The target is a NIPSNAP domain-containing protein from Pseudomonadota, possibly one domain of a longer chain. The site, approached here by an antibody Fv, spans a helical surface and the neighbouring strands and loops.

Target sequence: MIVEMRTYSLTPGSVSKWLRLYEEKGFPVHKEILGNLIGYFHTEIGDVNEVIHMWGYESFEDRQQRRAQLAKHADWQAFLADALPILQTQQIKILSCATFSPIR

Starting antibody: VH: EVKLQQSGAELVKPGASVKLSCTASGFTITYFFIHWVKQRPGQGLEWIGRILPSRGNLKYDPKFQGKATITVDMYSNIAYLRLTSLTSEDTAVYYCGRFGRGVKKSLWGAGTTVTVSS VL: DIELTQSPSSVPVTLGESVSISCRSSTSLVEYFGIAEIYWFLQRPGQSPQLLIYYTLYRASGVSDRFSGSGSGTDFTLRISRVEAGDFGVYYCLQGSESPYTFGSGTKLEIK

Modelled complex:
């Protein structure tokens, strides 16, 4: 399994708005298509205008296929119309699991 | 009311430097991307660079490296564009703008005209 | 650097007509969330630019539904239906997918 970690910085004061919008419009289609949510977090102390989320995939090809399917989905596009104005930066890391990790 | 107020017109000699200001009202400049854009007389728009002050995210078009310097005074809520070694090629209107990521609407200053003449 | 070429460079239009403006990228733009970061601006005579469309597809806050954007890869389009007097000026596309950001060459919309 490979893990994708995505870190978004948001317009200040927008974390609650992002989470409500995502739960209502984004999460159902996002989970349906990607399938393996590891966790979805927001920063409590530190850079408080951030969300961090992680998804597991079988392979790089599996990730490519699932994300391509997501990108063309009408419900995802509708979510992006409301979400993109709140998003300032994104950082993406693709991770390999350590042998001792409980997630592998 | 949210607003970007730019400094007044500049008439300068070749070889000089100038520092243009862009004062934000109704929002805190620290937390938004601020862009600088050049427009020569009768010509199109040209992107100079941008800054997100809260994260130190500063980018320039390579064509303006060494020519332009973007800074922000977060205390006074002012963005600056410094232009050095001025030539006739620098004669233009210079806009500051809040647009792109993190906003649903653009906000622009009225522009500052810089005229470089001997 | 990514070059954006707009066509036509100028188009005369009668009030109430519809018009399409093209923005072509020198290379296929990097996509984020499956969408290229293309913006469309209108600059009216003697005024600062105004954002119309962001991320290729979405209207900016307060922009009339007469404006719509489309495209992918290298080809992007702004469509203006039922042109009004306030629509005349110069239209610019801007790509933010790769640094440095680059503006298109401009398309002047003028009264016929």
């Amino acid at each position: 399994m490979i893990v994708e970690m995505r870190t978004y910085s948001l317009t200040p004061g927008s974390v609650s708005k992002w989470l409500r919008l995502y739960e209502e419009k984004g999460f159902p289609v996002h989970k349906e298509i990607l399938g393996n949510l590891i966790g979805y977090f927001h920063t409590e102390i530190g850079d408080v205008n951030e969300v961090i989320h992680m998804w597991g995939y079988e392979s790089f090809e599996d990730r490519q296929q699932r994300r391509a399917q997501l990108a063309k989905h009408a419900d995802w596009q509708a979510f992006l119309a409301d979400a993109l104005p709140i998003l300032q930066t994104q950082q993406i890391k693709i991770l390999s699991c350590a042998t001792f990790s409980p997630i592998r | 009311e949210v607003k970007l107020q730019q400094s007044g017109a500049e008439l300068v000699k070749p070889g000089a430097s100038v520092k243009l200001s862009c004062t934000a009202s109704g929002f805190t400049i620290t937390y938004f991307f601020i862009h600088w854009v050049k427009q020569r007389p009768g010509q199109g728009l040209e992107w100079i660079g941008r800054i997100l002050p809260s994260r130190g995210n500063l980018k320039y078009d390579p064509k303006f490296q060494g020519k332009a310097t973007i800074t922000v005074d977060m205390y006074s809520n002012i963005a600056y564009l410094r232009l050095t070694s001025l030539t006739s090629e620098d004669t233009a209107v210079y806009y500051c703008g809040r647009f792109g990521r993190g906003v649903k609407k653009s906000l622009w200053g009225a522009g500052t005209t810089v005229t470089v003449s001997s | 650097d990514i070059e954006l070429t707009q066509s036509p460079s100028s188009v005369p239009v009668t009030l109430g007509e519809s018009v399409s403006i093209s923005c072509r990228s020198s290379t296929s733009l990097v996509e984020y969330f499956g969408i290229a970061e293309i913006y469309w601006f209108l600059q009216r005579p003697g005024q600062s630019p105004q954002l119309l469309i962001y991320y290729t597809l979405y209207r900016a806050s307060g922009v009339s539904d007469r404006f719509s954007g489309s495209g992918s890869g290298t080809d992007f389009t702004l469509r203006i239906s039922r042109v009004e007097a306030g629509d005349f000026g110069v239209y610019y596309c801007l790509q933010g997918s790769e640094s440095p950001y680059t503006f298109g060459s401009g398309t002047k919309l003028e009264i016929k």

Antibody residues are marked HC (heavy chain) or LC (light chain) and numbered sequentially along each chain; unmarked residues are the target's. All structures and binding effects here are computed, not measured. Each design is built on and compared with the reference, the best so far, and mutations carry forward only when it ranks higher.

## Design 1

Problem: LC I35 grazes L80 and L84, while LC Y58 rests on A81 and L84. What follows from I to Y at position 35 with Y to V at position 58?

Solution: Predicted binding is much weaker, and no reliable pose emerges. Crowding from the added ring or packing lost with the removed one could be responsible.

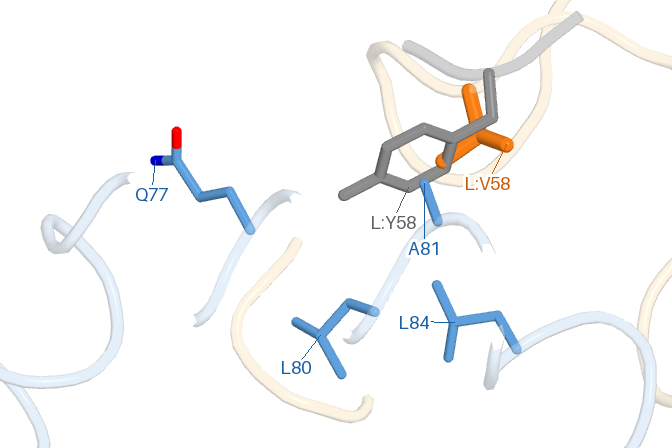
LC Y to V at position 58 near Q77, L80, A81 and L84, with the old side chain gray, the new one orange and target residues blue. In every panel, a dashed line is a polar contact in that particular model; some don't hold up in repeat predictions, and the text doesn't count them.

## Design 2

Problem: HC L52, in CDR-H2, brushes Q88 and T89. How does L to E at position 52 fare?

Solution: The design ranks far lower, with its placement uncertain. A carboxylate may be costly to shield from water here.

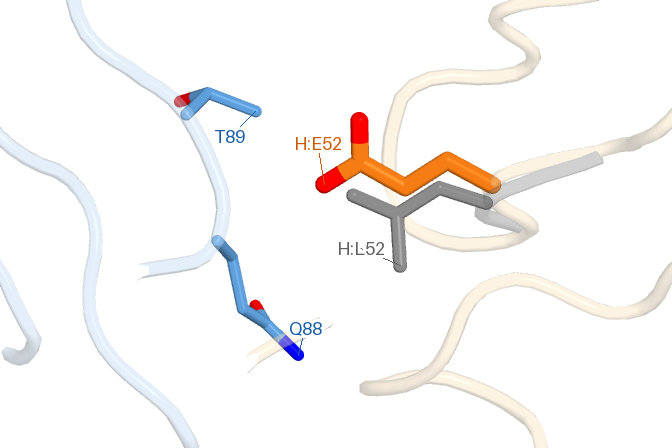
HC L to E at position 52, overlaid on the earlier pose, near Q88 and T89.

## Design 3

Problem: Framework residue LC Y54 lies against P85. What does Y to N at position 54 do?

Solution: Predicted binding is about the same. Asparagine makes no lasting target contact, so the ring seems dispensable in this reference.

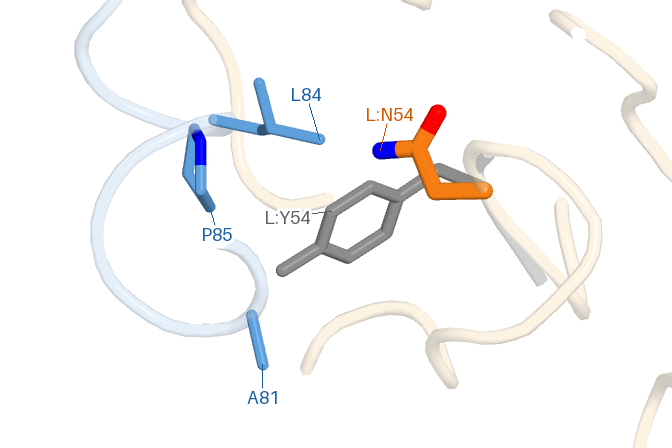
LC Y to N at position 54 near A81, L84 and P85.

## Design 4

Problem: HC R55, in CDR-H2, forms salt bridges with D47 and E50. What is the effect of R to Y at position 55?

Solution: Predicted binding is weaker, without a dependable pose. A neutral ring probably suits these acidic neighbours less than a flexible, positive side chain.

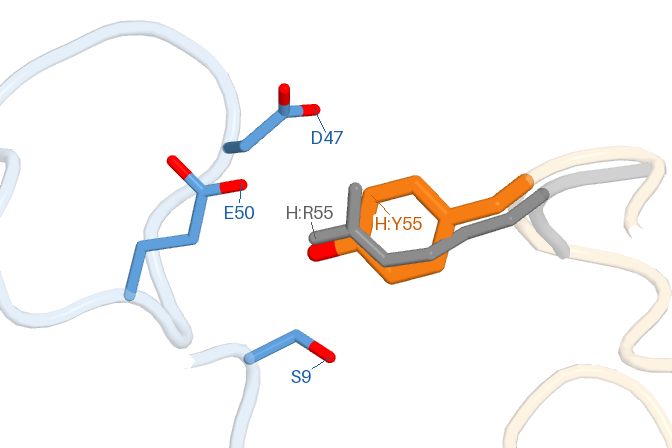
HC R to Y at position 55 near S9, D47 and E50.

## Design 5

Problem: HC R101, in CDR-H3, leans on Q88. Where does R to K at position 101 rank?

Solution: It is roughly level with the reference. Lysine also leans on Q88, suggesting that either long, basic side chain serves.

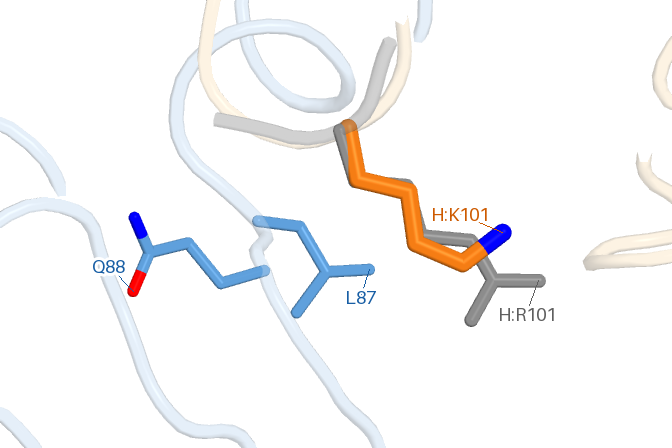
HC R to K at position 101 near L87 and Q88.

## Design 6

Problem: LC I35, in CDR-L1, lightly touches L80 and L84. What comes of I to L at position 35?

Solution: The ranking hardly moves. Leucine, alike in size and hydrophobicity, keeps the same glancing contacts.

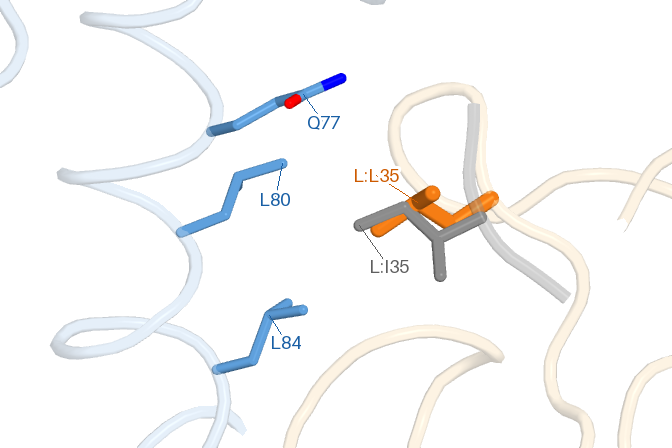
LC I to L at position 35 near Q77, L80 and L84.

## Design 7

Problem: In CDR-L1, LC E31 has no consistent target contact and LC Y32 just reaches Q90. What happens with E to D at position 31 and Y to G at position 32?

Solution: Predicted binding is stronger, making this the reference. LC D31 grazes Q90, and the LC G32 backbone hydrogen-bonds to R6 and R67. Glycine's small size and flexibility may let the loop approach these arginines, though neither mutation is tested alone.

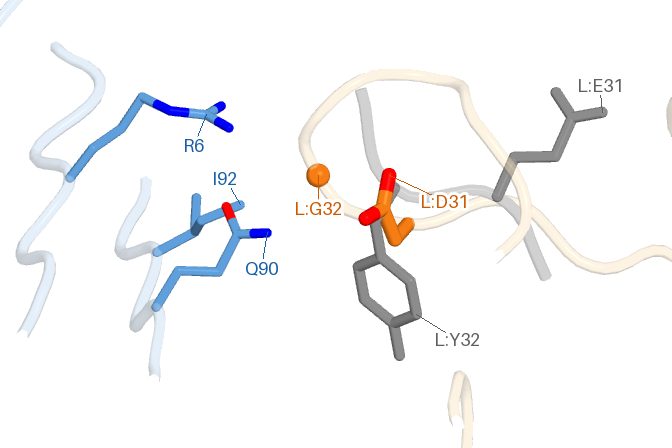
LC E to D at position 31 and Y to G at position 32 near R6, Q90 and I92.

## Design 8

Problem: HC R101 still lies against Q88. How does R to V at position 101 compare?

Solution: It ranks lower. Valine touches L87 and Q88, and HC G102 gains a backbone hydrogen bond with L84. However, HC V103 loses its backbone bond with P85, HC F33 leaves Q88, and LC Y54 leaves P85. Unlike lysine, the short, branched valine appears to shift the loop.

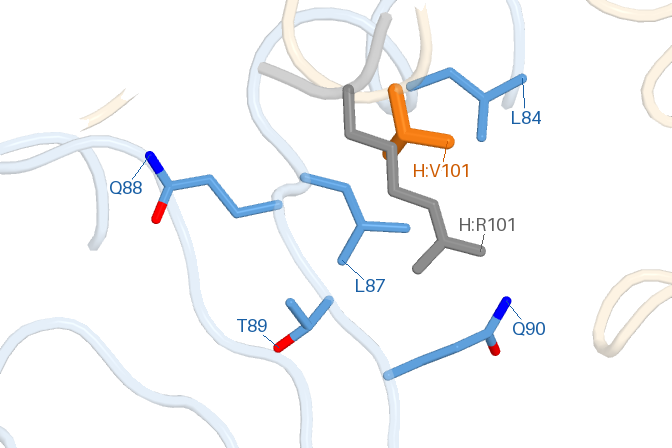
HC R to V at position 101 near L84, L87, Q88 and T89.

## Design 9

Problem: LC Y58, in CDR-L2, hydrogen-bonds to the Q77 backbone and contacts A81 and L84. What results from Y to F at position 58?

Solution: The design ranks higher and becomes the reference. Phenylalanine lies across Q77, L80, A81 and L84, so broader packing on this largely nonpolar helix probably outweighs the lost hydrogen bond. Elsewhere, HC K104 gains a salt bridge with D82 and LC L57 meets Q77, while HC R55 loses hold of S9 and E50.

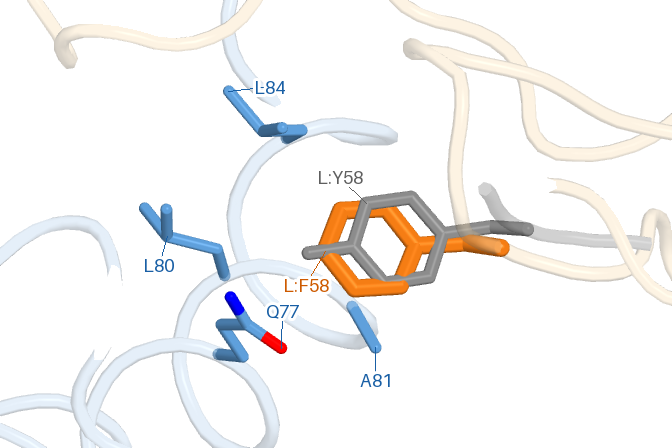
LC Y to F at position 58 near Q77, L80, A81 and L84.

## Design 10

Problem: LC G34 skims A71, and LC Y55 sits on L84. What do G to I at position 34 and Y to V at position 55 do together?

Solution: Predicted binding is far weaker, and the pose is unresolved. Isoleucine may strain CDR-L1, or valine may leave L84 uncovered; their effects cannot be separated.

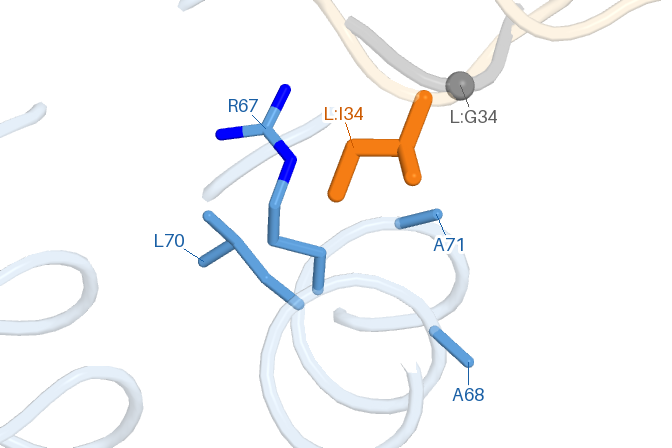
LC G to I at position 34 near R67, A68, L70 and A71.

## Design 11

Problem: LC Y54 now hydrogen-bonds to the A81 backbone as well as touching P85. How does Y to W at position 54 fare?

Solution: Predicted binding is weaker. Tryptophan contacts A81, L84 and P85 without that bond, and LC F33 reaches W76. Meanwhile, LC F58 loses L84, HC R101 loses Q88, and the backbone bond from HC V103 to P85 disappears. Since the smaller asparagine is tolerated in design 3, excess bulk is a plausible cause.

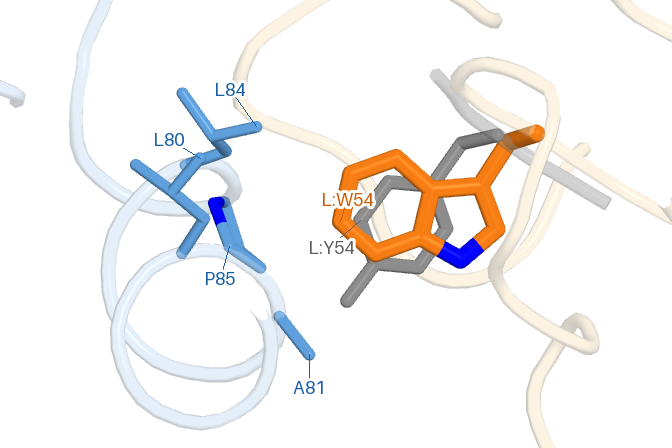
LC Y to W at position 54 near L80, A81, L84 and P85.

## Design 12

Problem: LC I35 brushes A71 and L80, while LC F58 covers Q77, L80, A81 and L84. What follows from I to E at position 35 with F to T at position 58?

Solution: This pair ranks far lower and yields no trustworthy pose. Both mutations put polar groups beside a hydrophobic patch, and either could be responsible.

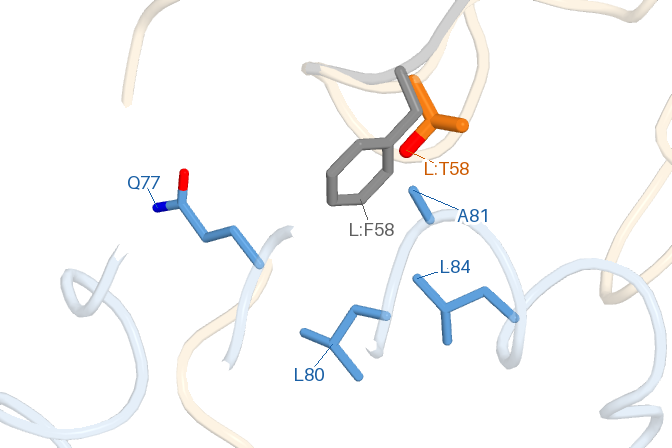
LC F to T at position 58, overlaid on the earlier pose, near Q77, L80, A81 and L84.

## Design 13

Problem: HC R101 contacts Q88 in the current reference too. What does R to K at position 101 do in this setting?

Solution: Predicted binding is again essentially unchanged. Lysine preserves the Q88 contact, so arginine's guanidinium group seems unnecessary.

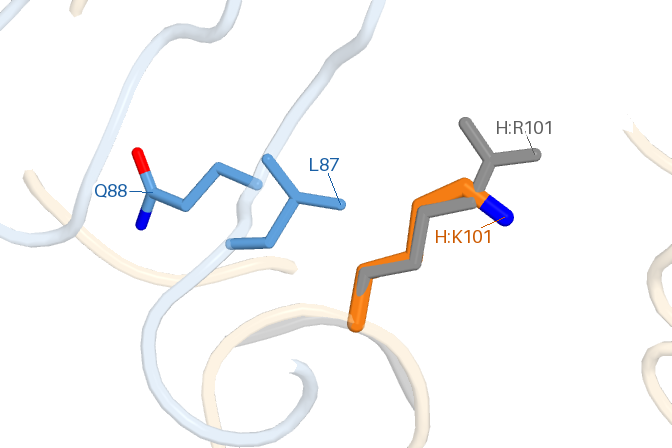
HC R to K at position 101 beside L87 and Q88.

## Design 14

Problem: HC Y31, in CDR-H1, rests on P12 and hydrogen-bonds to Q88 through its backbone. What is the effect of Y to D at position 31?

Solution: Predicted binding is stronger, and this becomes the reference. Aspartate keeps both interactions. HC F32 gains contact with T11, HC L52 with Q88 and HC R55 with S9, while LC L57 leaves Q77. Removing the ring may let the heavy chain settle closer.

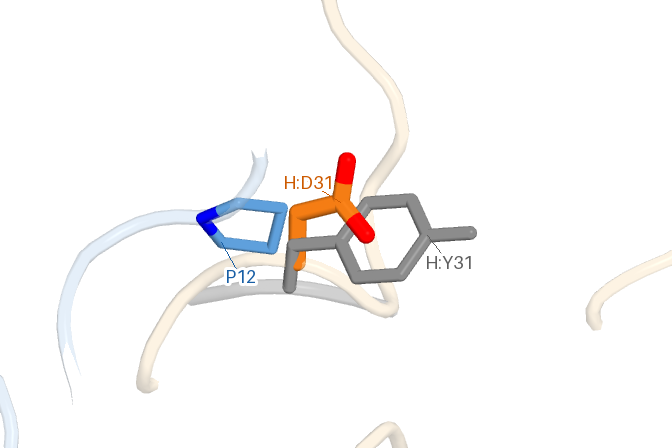
HC Y to D at position 31 near P12.

## Design 15

Problem: HC D31 touches P12 and bonds to Q88 through its backbone. Where does D to E at position 31 rank?

Solution: It stays about even with the reference. Glutamate retains both interactions, so there appears to be room for either acid.

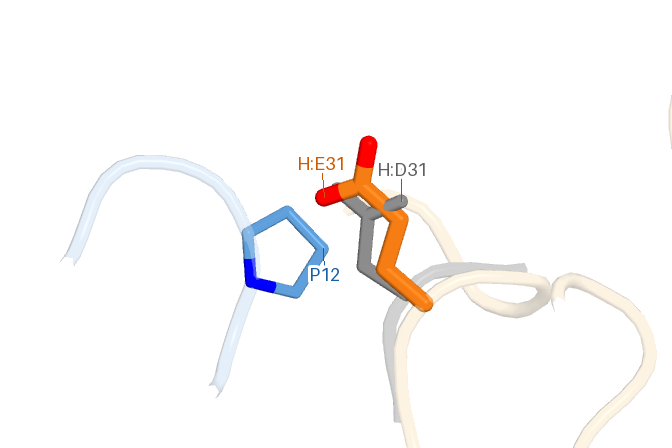
HC D to E at position 31 near P12.

## Design 16

Problem: HC K104, in CDR-H3, forms a salt bridge with D82 and lies on P85. What comes of K to R at position 104?

Solution: Predicted binding is much the same. Arginine keeps both contacts and adds a hydrogen bond to the A81 backbone. The shared positive charge probably matters more than that bond.

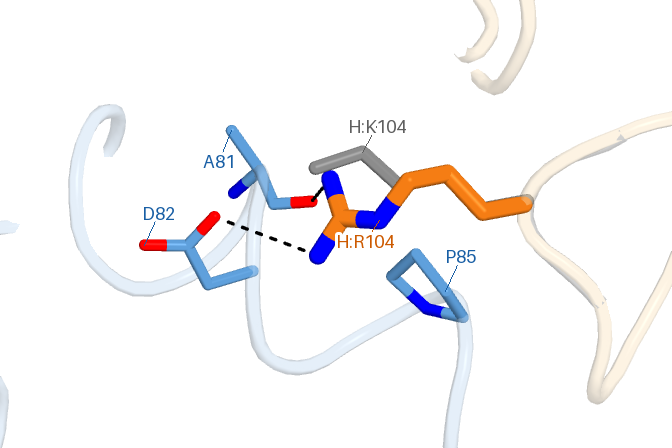
HC K to R at position 104 near A81, D82 and P85.

## Design 17

Problem: HC R55 now rests against S9. How does R to K at position 55 compare?

Solution: The two rank about equally. Lysine stays against S9 and hydrogen-bonds to S9 and Q88. These new contacts do not explain the unchanged ranking.

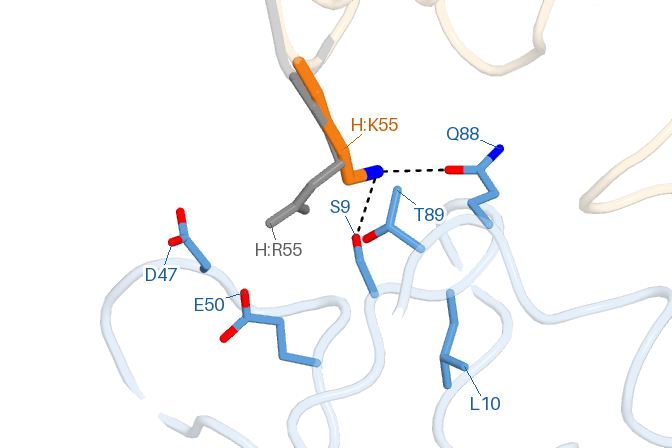
HC R to K at position 55 near S9, D47, E50 and Q88.

## Design 18

Problem: The backbone of HC G102, in CDR-H3, hydrogen-bonds to T11 and to the L87 backbone. What happens with G to L at position 102?

Solution: The design ranks far lower. Leucine presses on L87 and Q88, but both hydrogen bonds vanish. HC D31 also loses P12 and Q88, and HC F32 loses T11. The added side chain probably pushes the heavy chain away.

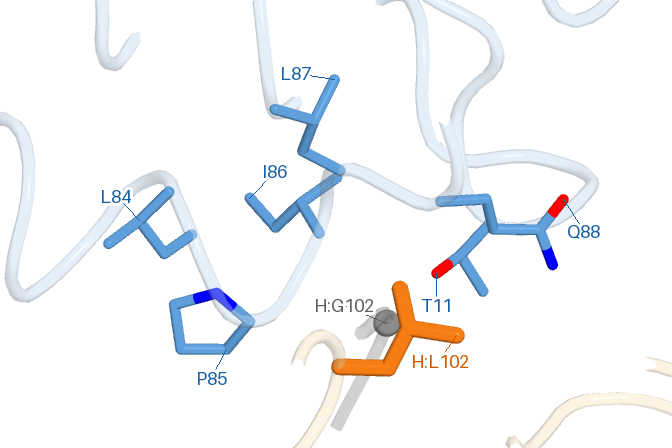
HC G to L at position 102 near T11, P85, L87 and Q88.

## What the predictions favor

Design 14 is the best overall, ranking far higher than the start with a confidently modelled interface. It carries LC D31, LC G32, LC F58 and HC D31.

Final antibody: VH: EVKLQQSGAELVKPGASVKLSCTASGFTITDFFIHWVKQRPGQGLEWIGRILPSRGNLKYDPKFQGKATITVDMYSNIAYLRLTSLTSEDTAVYYCGRFGRGVKKSLWGAGTTVTVSS VL: DIELTQSPSSVPVTLGESVSISCRSSTSLVDGFGIAEIYWFLQRPGQSPQLLIYYTLFRASGVSDRFSGSGSGTDFTLRISRVEAGDFGVYYCLQGSESPYTFGSGTKLEIK

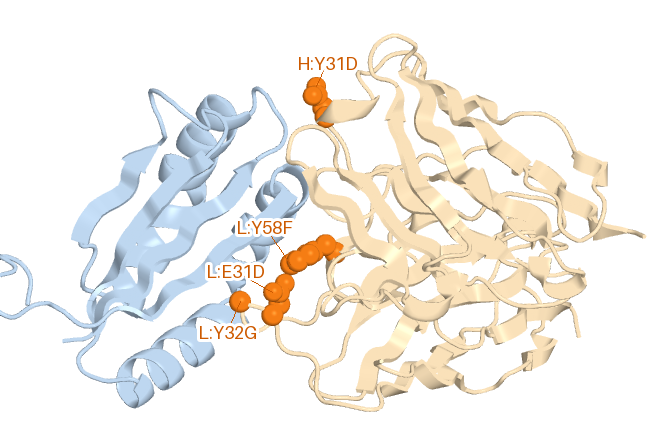
The final complex, with the target pale blue, the antibody pale orange and side chains that differ from the start as orange spheres.

On the helical face around L80, A81 and L84, the predictions favor aromatic packing, with phenylalanine preferred to tyrosine at LC 58. LC Y55 covers L84, and LC F33 spans Y8, L80, L84, L87 and Q90, though neither is tested alone. Isoleucine or leucine suits LC 35.

Elsewhere they favor close backbone approach. Glycine at HC 102 bonds to T11 and L87, beside the backbone bond from HC V103 to P85. The paired LC D31 and LC G32 reach Q90 and R6. Either acid suits HC 31 beside P12, and lysine or arginine suits HC 55 near S9, HC 101 against Q88 and HC 104 opposite D82.

The predictions disfavor leucine at HC 102, glutamate at HC 52, valine at HC 101, tyrosine at HC 55 and tryptophan at LC 54. They also disfavor every tested pair that removes a ring from LC 55 or LC 58, although the accompanying mutation may share the blame.